Nanobody design against an ASCH domain-containing protein

The site on this ASCH domain-containing protein from the TACK group posed a mixed chemical problem. A binder had to cover nonpolar side chains on a helix, satisfy backbone hydrogen-bonding groups along a neighboring strand, and accommodate nearby arginines. All structures and binding outcomes described here were computed, and none came from an experiment.

Target sequence: MPTFLAKKEVFIWLMQGKKTIDVRKGNPQRGGTIQFICGPHRLLLRVVETQSGRLSDVIRPDNFRQVIPSATSVDDAVAYLRRIYGVYDGVFTAYTVAP

Starting nanobody: QVQLVESGGGSVQAGGSLRLSCAASGQTSSIVLMGWFRQAPGKEREGVAALPTDTGTTYYADSVKGRFTVSLDNAKNTVYLQMNSLKPEDTALYYCAALVKERSSSGVILYYFYWGQGTQVTVSA

The two are predicted to dock like this:
Amino acid sequence: MPTFLAKKEVFIWLMQGKKTIDVRKGNPQRGGTIQFICGPHRLLLRVVETQSGRLSDVIRPDNFRQVIPSATSVDDAVAYLRRIYGVYDGVFTAYTVAP
Amino acid sequence: QVQLVESGGGSVQAGGSLRLSCAASGQTSSIVLMGWFRQAPGKEREGVAALPTDTGTTYYADSVKGRFTVSLDNAKNTVYLQMNSLKPEDTALYYCAALVKERSSSGVILYYFYWGQGTQVTVSA
């Protein structure tokens, strides 16, 4: 079962169902369930599907708000993730999650 | 433990309206969010609408925004889904969901979804 750290804002979006796609560095980790962690808080969400590629492949005009609910554009969502992941230009995996 | 009981499903012609209700019982003080999901035959279960039990922002799926309204009666621990301008594409089994907070003995705080049995909504062309 993959375990992912989430900062407070992101954890709240996941709890509310606003965020349904979580993007992480690397190839897909195995497991039908992800545990998201924020301090003492744990949320389990089911993996519906995964999609891997470059960051520009996995964040698109049709999905960027499911990745970063506060974003107003694809560029805005990408910038949000760049603040977290820096300049890494390898493979990202988008995990579509549901309760 | 939390129990969820949905009601209000049925058959209606396109353009019609239905109002779903979901009453929560049991350890309801642990509920932090209530909402509605739906599943059509051959499709994955999808989120429809949800709202927190405290202050927070209501969520709607794009496909229902402007047509459906979710509301919560905190005193009765009951969530409602008002569905207007119904389309055949809204035909599905509608599930009530509650997100429950639970503290473990180790101090970890776990969040679980509880589900109702579902109520059928059928929209005829």

Numbering is sequential along each chain and follows no antibody scheme. In the starting model, the binder's CDR3 ran alongside target P40, H41 and R42, with binder I109 and Y111 making backbone hydrogen bonds. Binder Y111 also lay against target F11 and M15, binder L99 against M15, and binder L33 against Q16 of the same helix. Binder F37, F113 and W115 gathered around target P99, and framework E44 formed a salt bridge with target R46. Each design was made from the best design so far and compared with it.

1. V108D/Y111F was predicted to bind far more loosely than the starting nanobody. Binder V108 had rested on target R42, while Y111 had contacted target F11, M15 and H41 and hydrogen-bonded to H41. Phenylalanine kept the ring but lacked the hydroxyl, and aspartate put a charge in place of a nonpolar contact. The variant could not be placed reliably, and either mutation could have been responsible.

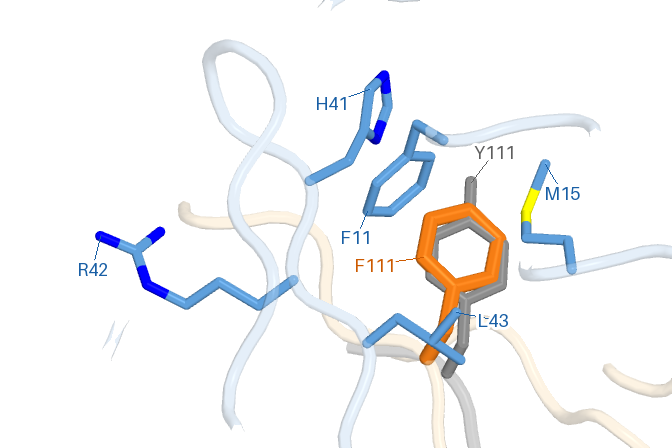
Y111F near target F11, M15, H41 and R42, with the old side chain gray, the new one orange and target residues blue. Here and below, any dashes link polar atoms that lie close in one sampled model; the description keeps to bonds found in a majority of the models.

2. I109Q/Y111P was computed to be strongly unfavorable. Binder I109 had paired its backbone with target P40 and R42, and Y111 with R42. No dependable binding geometry emerged. Proline has neither an amide hydrogen nor an aromatic ring, so it plausibly disturbed both the pairing and the helix contact, although the glutamine may have contributed.

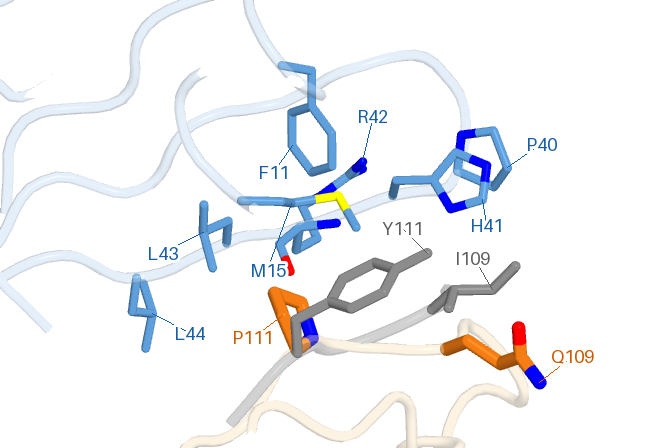
I109Q/Y111P laid onto the earlier design's pose, near target F11, M15 and P40 through L44.

3. For G107S/Y111R, predicted binding was severely impaired. Binder G107 had only grazed target P40, whereas Y111 had bridged the helix and the strand. The new pose was uncertain. Arginine probably suited neither the nonpolar target F11 and M15 nor the positive R42, and losing glycine may also have restricted the loop.

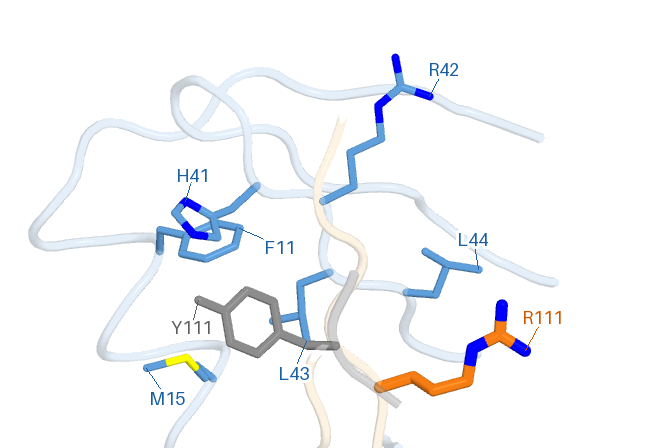
Y111R near target F11, M15, H41 and R42.

4. V108T/F113W seemed to do nothing to predicted binding, and the starting nanobody was retained. Binder T108 rested on target R42 as the similarly shaped valine had, and W113 took over the contact with target P99. The larger ring found no new interaction.

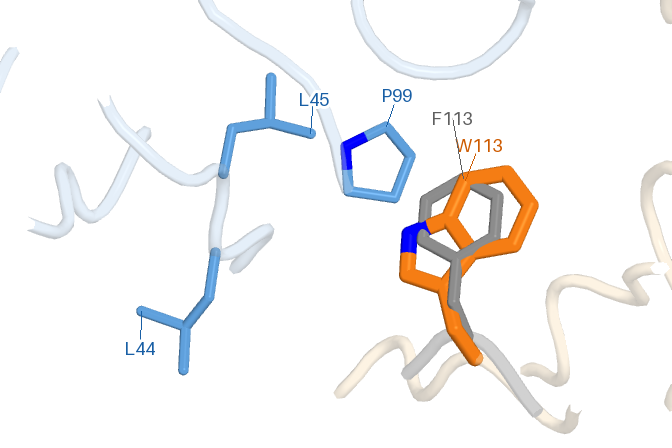
F113W near target L44, L45 and P99.

5. V108I/F113Y was predicted to bind more tightly and became the best design so far. Binder I108 kept the contact with target R42. Y113 stayed against target P99 and added a hydrogen bond to the backbone of target M15. A ring that could also reach a polar partner was a plausible source of the gain, though the two mutations were not separated here.

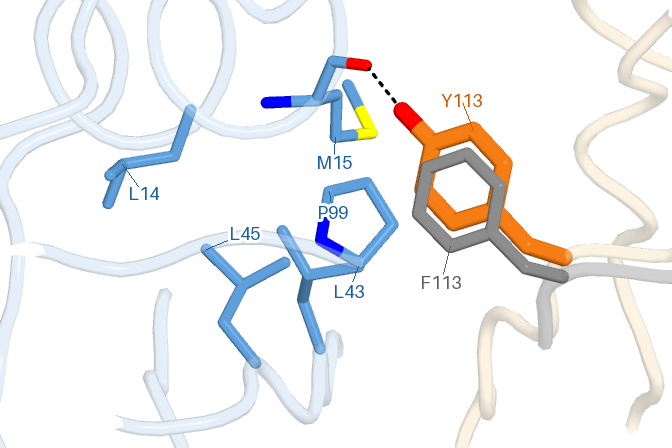
F113Y near target L14, M15, L43, L45 and P99.

6. T57N/I109P was highly unfavorable in the model. Binder T57, in CDR2, had only brushed target Q16 and K18, but I109 had lain on target H41 and hydrogen-bonded to the P40 and R42 backbone. Proline cannot donate a backbone hydrogen bond, which made it the likelier cause, though there was no reliable pose to confirm this.

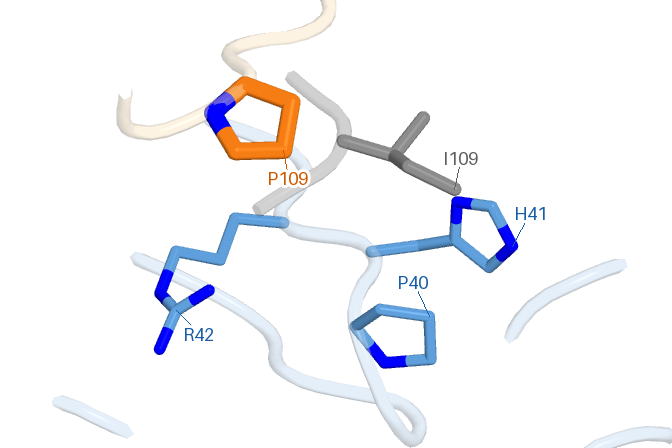
I109P near target P40, H41 and R42.

7. With L33D, modelled binding was greatly impaired. The CDR1 leucine had rested on target Q16, whereas aspartate made no lasting contact. The framework contacts changed too: binder F37 met target G17, binder E44 lost its salt bridge with target R46 and approached target E49, and binder R45 approached target R46. Losing a small nonpolar support apparently unsettled distant parts of the interface.

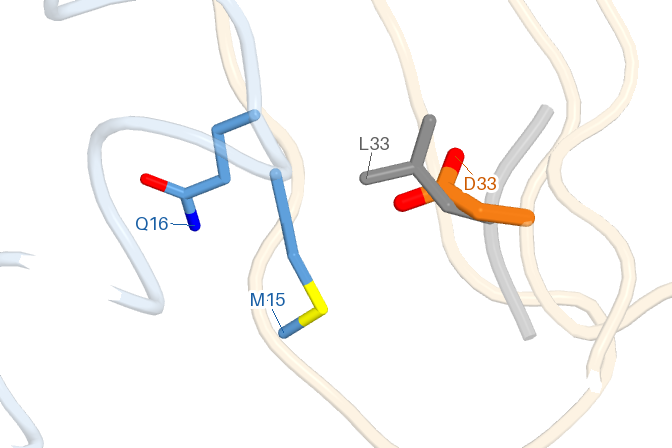
L33D near target M15 and Q16.

8. Y111K/Y113V seemed to hurt predicted binding badly. Binder Y111 had covered target F11, M15 and H41, and Y113 had linked target P99 with the M15 backbone. The model found no trustworthy placement. A flexible, charged lysine and a short valine were probably poor substitutes for two broad rings.

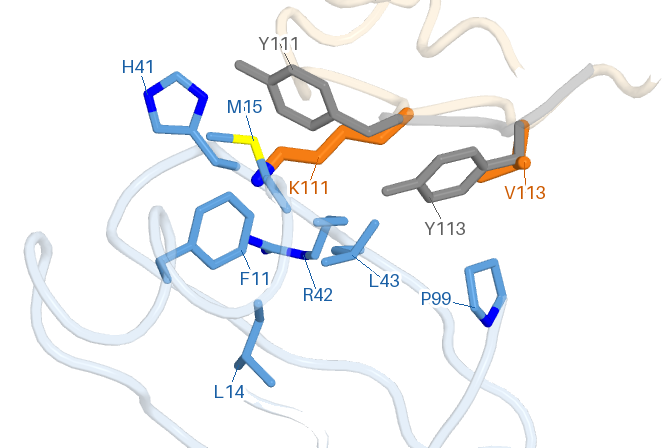
Y111K/Y113V laid onto the earlier design's pose, near target F11, M15, H41 and P99.

9. I109Y/Y111L was expected to bind more loosely than the best design so far. Both binder positions kept their backbone hydrogen bonds, and Y109 lay against target P40 and H41. L111 still covered target F11 and M15 and reached R42 and L43, but lost both the packing and the hydrogen bond with H41. This suggested that nonpolar bulk replaced only part of what tyrosine supplied, though Y109 may have had its own cost.

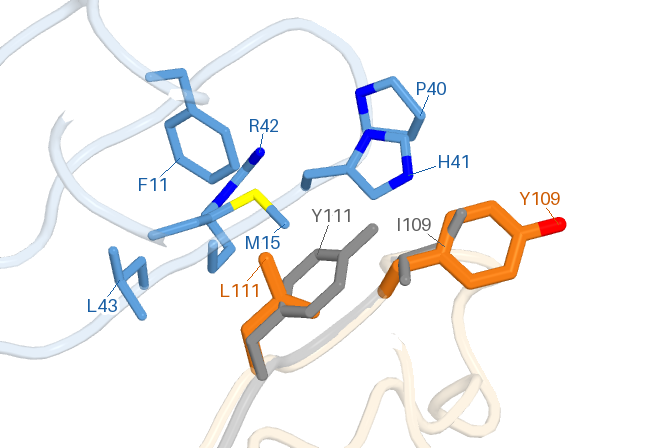
I109Y/Y111L near target F11, M15 and P40 through L43.

10. S104L/L110P was computed to be favorable, and both mutations were carried forward. Binder position 104 had no persistent target contact before or after, and P110 only skimmed target R42, on which leucine had rested. The contacts did not explain the gain. Proline may have stiffened CDR3 in a useful shape between the two residues that paired with the target backbone.

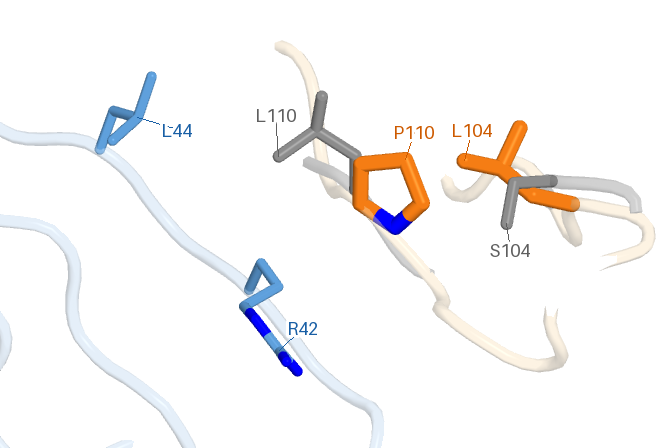
S104L/L110P with target R42 and L44.

11. For L33P/I108Q, computed binding was heavily impaired. Binder L33 had contacted target Q16, and I108 had contacted target R42. The variant had no well-defined pose. Proline could have distorted CDR1, but its effect could not be separated from that of the polar glutamine in CDR3.

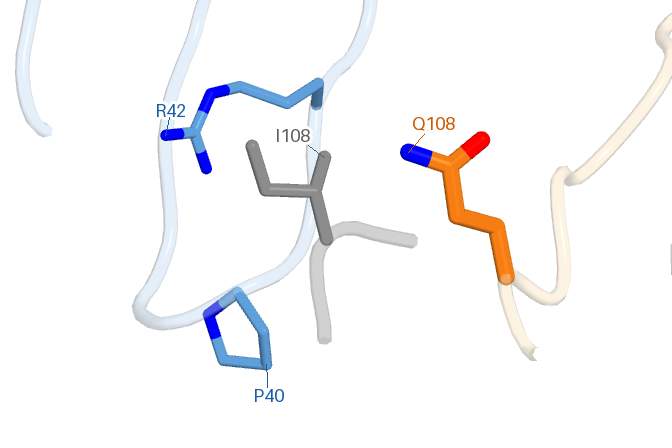
I108Q laid onto the earlier design's pose, near target P40 and R42.

12. L33R/I108D seemed to hurt predicted binding. Where leucine had touched only target Q16, binder R33 lay against M15 and Q16 and hydrogen-bonded to their backbone. D108 turned a packing contact with target R42 into a salt bridge. However, binder Y113 lost its hydrogen bond to target M15, and binder R45 came near target R46. The new polar contacts may not have repaid those changes and the cost of stripping water from charged groups.

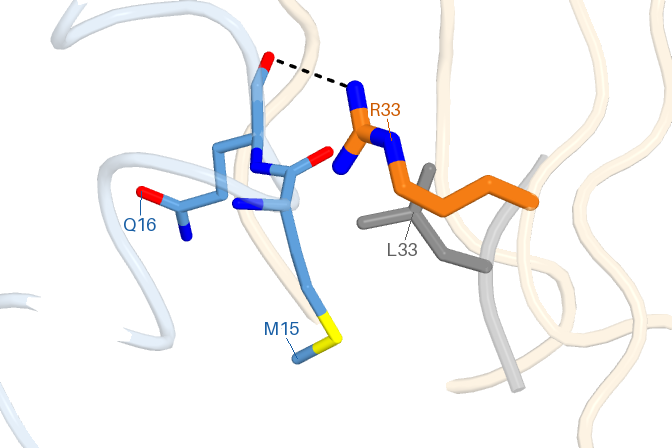
L33R near target M15 and Q16.

13. P110L/Y113W was predicted to bind less tightly than the best design so far. Binder L110 regained its contact with target R42, while W113 stayed on target P99 without the hydrogen bond to M15. The design removed one residue from each of the pairs adopted earlier, so lost loop rigidity, the lost hydroxyl or both could have accounted for the decline.

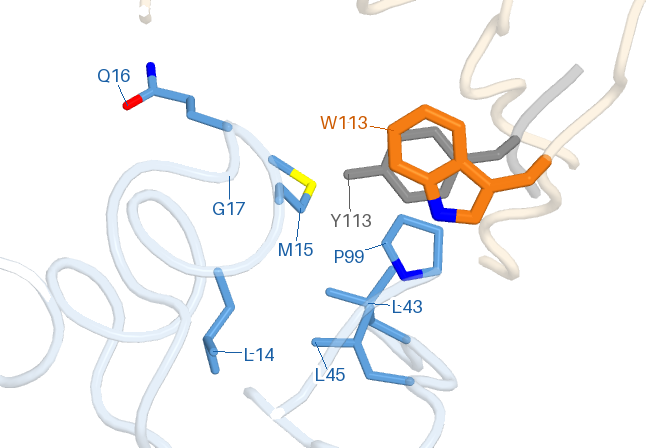
Y113W near target L14 through G17, L43, L45 and P99.

14. Y112P was favorable in the model and gave the new best design so far. Neither residue at this CDR3 position held a contact with the target. Elsewhere, framework R45 gained a hydrogen bond to the backbone of target P99, despite coming close to the positive target R46. The benefit was presumably indirect, with proline shaping the loop and adjusting how the framework sat.

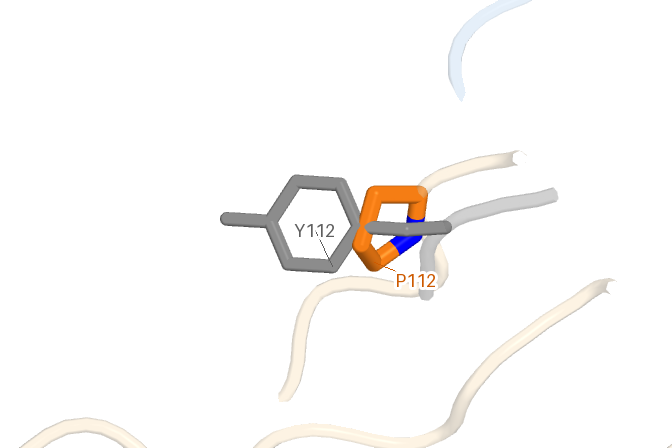
Y112P, with no target residue close enough to be drawn.

15. With I108Q/Y113M, predicted binding was sharply impaired. By this stage binder I108 only grazed target P40 and R42, and Y113 rested on target P99 without its earlier hydrogen bond. Q108 formed a hydrogen bond to target R42 and M113 still touched P99, but the binder shifted and its R45 lost the bond to the P99 backbone. Flexible methionine may have braced this region less well than a ring, although glutamine could have shared the blame.

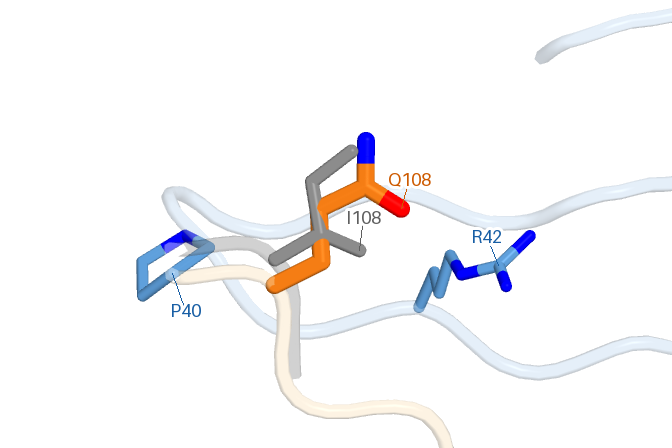
I108Q near target P40 and R42.

16. I108V seemed to make no difference to computed binding, so isoleucine stayed. Both side chains made only glancing contact with target P40 and R42. The extra carbon evidently mattered little in this background, which indirectly pointed to F113Y as the useful mutation in design 5.

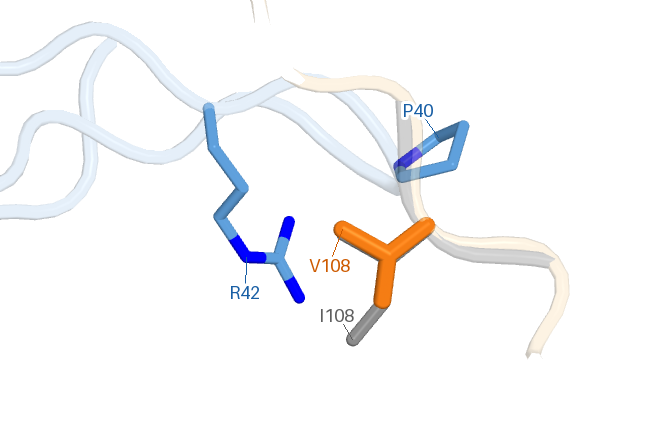
I108V near target P40 and R42.

17. P110E/Y111I was expected to bind far more loosely than the best design so far. Binder E110, like proline, hardly reached target R42 and formed no salt bridge. I111 kept the backbone pairing and the contacts with target F11, M15 and H41, but not the hydrogen bond to H41. Binder R45 moved away from target R46 and lost its bond to P99. The missing hydrogen bonds and a more flexible loop were both plausible causes.

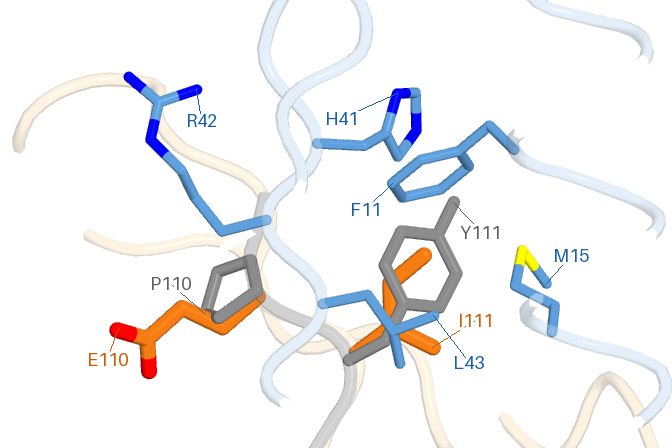
P110E/Y111I near target F11, M15, H41 and R42.

18. K101D was computed to be very unfavorable. Binder K101, in CDR3, had made no sustained target contact, and the variant could not be positioned with confidence, so the contacts offered no explanation. Reversing the charge may have disturbed the conformation of the loop itself.

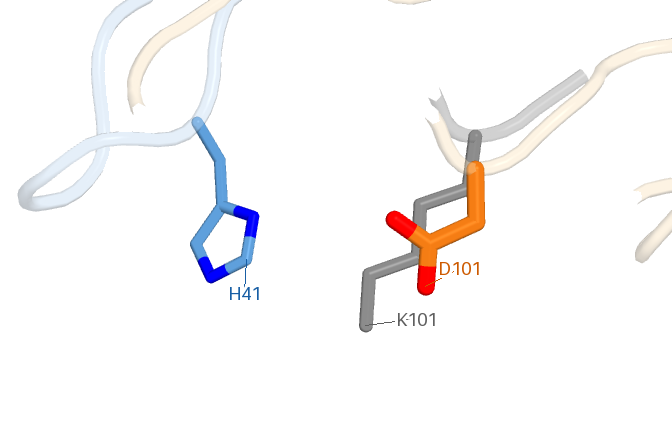
K101D laid onto the earlier design's pose, with target H41.

19. For Y113I, modelled binding was greatly impaired, even though binder I113 touched target P99 as tyrosine had. This single mutation showed that the side chain mattered beyond simply making contact. A flat aromatic face probably fitted against the proline ring better than a branched aliphatic group did.

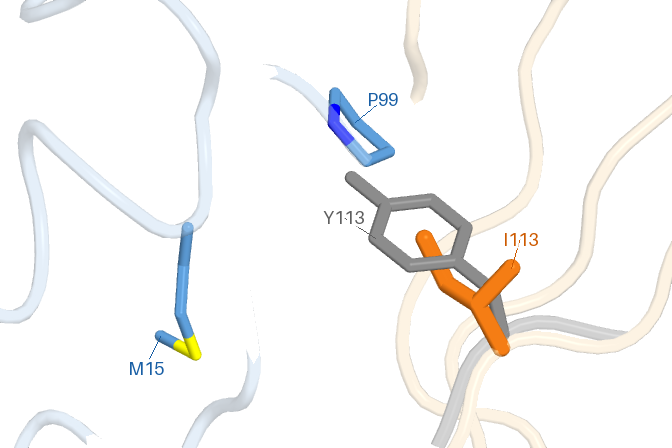
Y113I near target M15 and P99.

The best design overall was design 14, which carried S104L/V108I/L110P/Y112P/F113Y. It was predicted to bind far better than the starting nanobody, with moderate confidence in its modelled interface.

Final nanobody: QVQLVESGGGSVQAGGSLRLSCAASGQTSSIVLMGWFRQAPGKEREGVAALPTDTGTTYYADSVKGRFTVSLDNAKNTVYLQMNSLKPEDTALYYCAALVKERLSSGIIPYPYYWGQGTQVTVSA

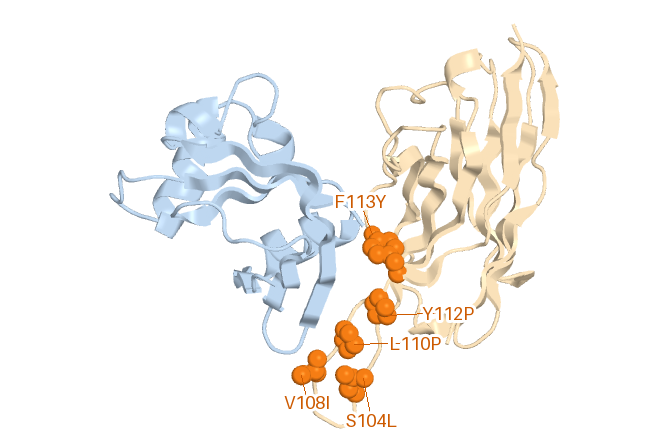
The final complex, with the target pale blue, the binder pale orange and the side chains that differ from the start as orange spheres.

The predictions favored a CDR3 that paired its backbone with target P40 and R42 through binder positions 109 and 111. Isoleucine served at 109, and tyrosine at 111 both covered target F11 and M15 and hydrogen-bonded to H41. Every design that replaced this tyrosine fared worse, although each also carried a second mutation. At binder position 113 they favored an aromatic ring, preferably tyrosine, joining framework F37 and W115 around target P99. Support came from binder L33 on target Q16, binder L99 on target M15, the salt bridge from binder E44 to target R46, and the hydrogen bond from binder R45 to the target P99 backbone.

Proline was favored at binder position 112 and, together with L104, at 110, where side chains contributed little direct contact. Position 108 accepted valine or isoleucine equally well. The predictions argued against proline at the pairing positions 109 and 111, charged residues or proline at 33, nonaromatic residues at 113, and aspartate in place of K101. Designs that added a salt bridge or a hydrogen bond from position 108 to target R42 brought no net gain, so the safer course appeared to be keeping both interface tyrosines and the loop shape that presented them.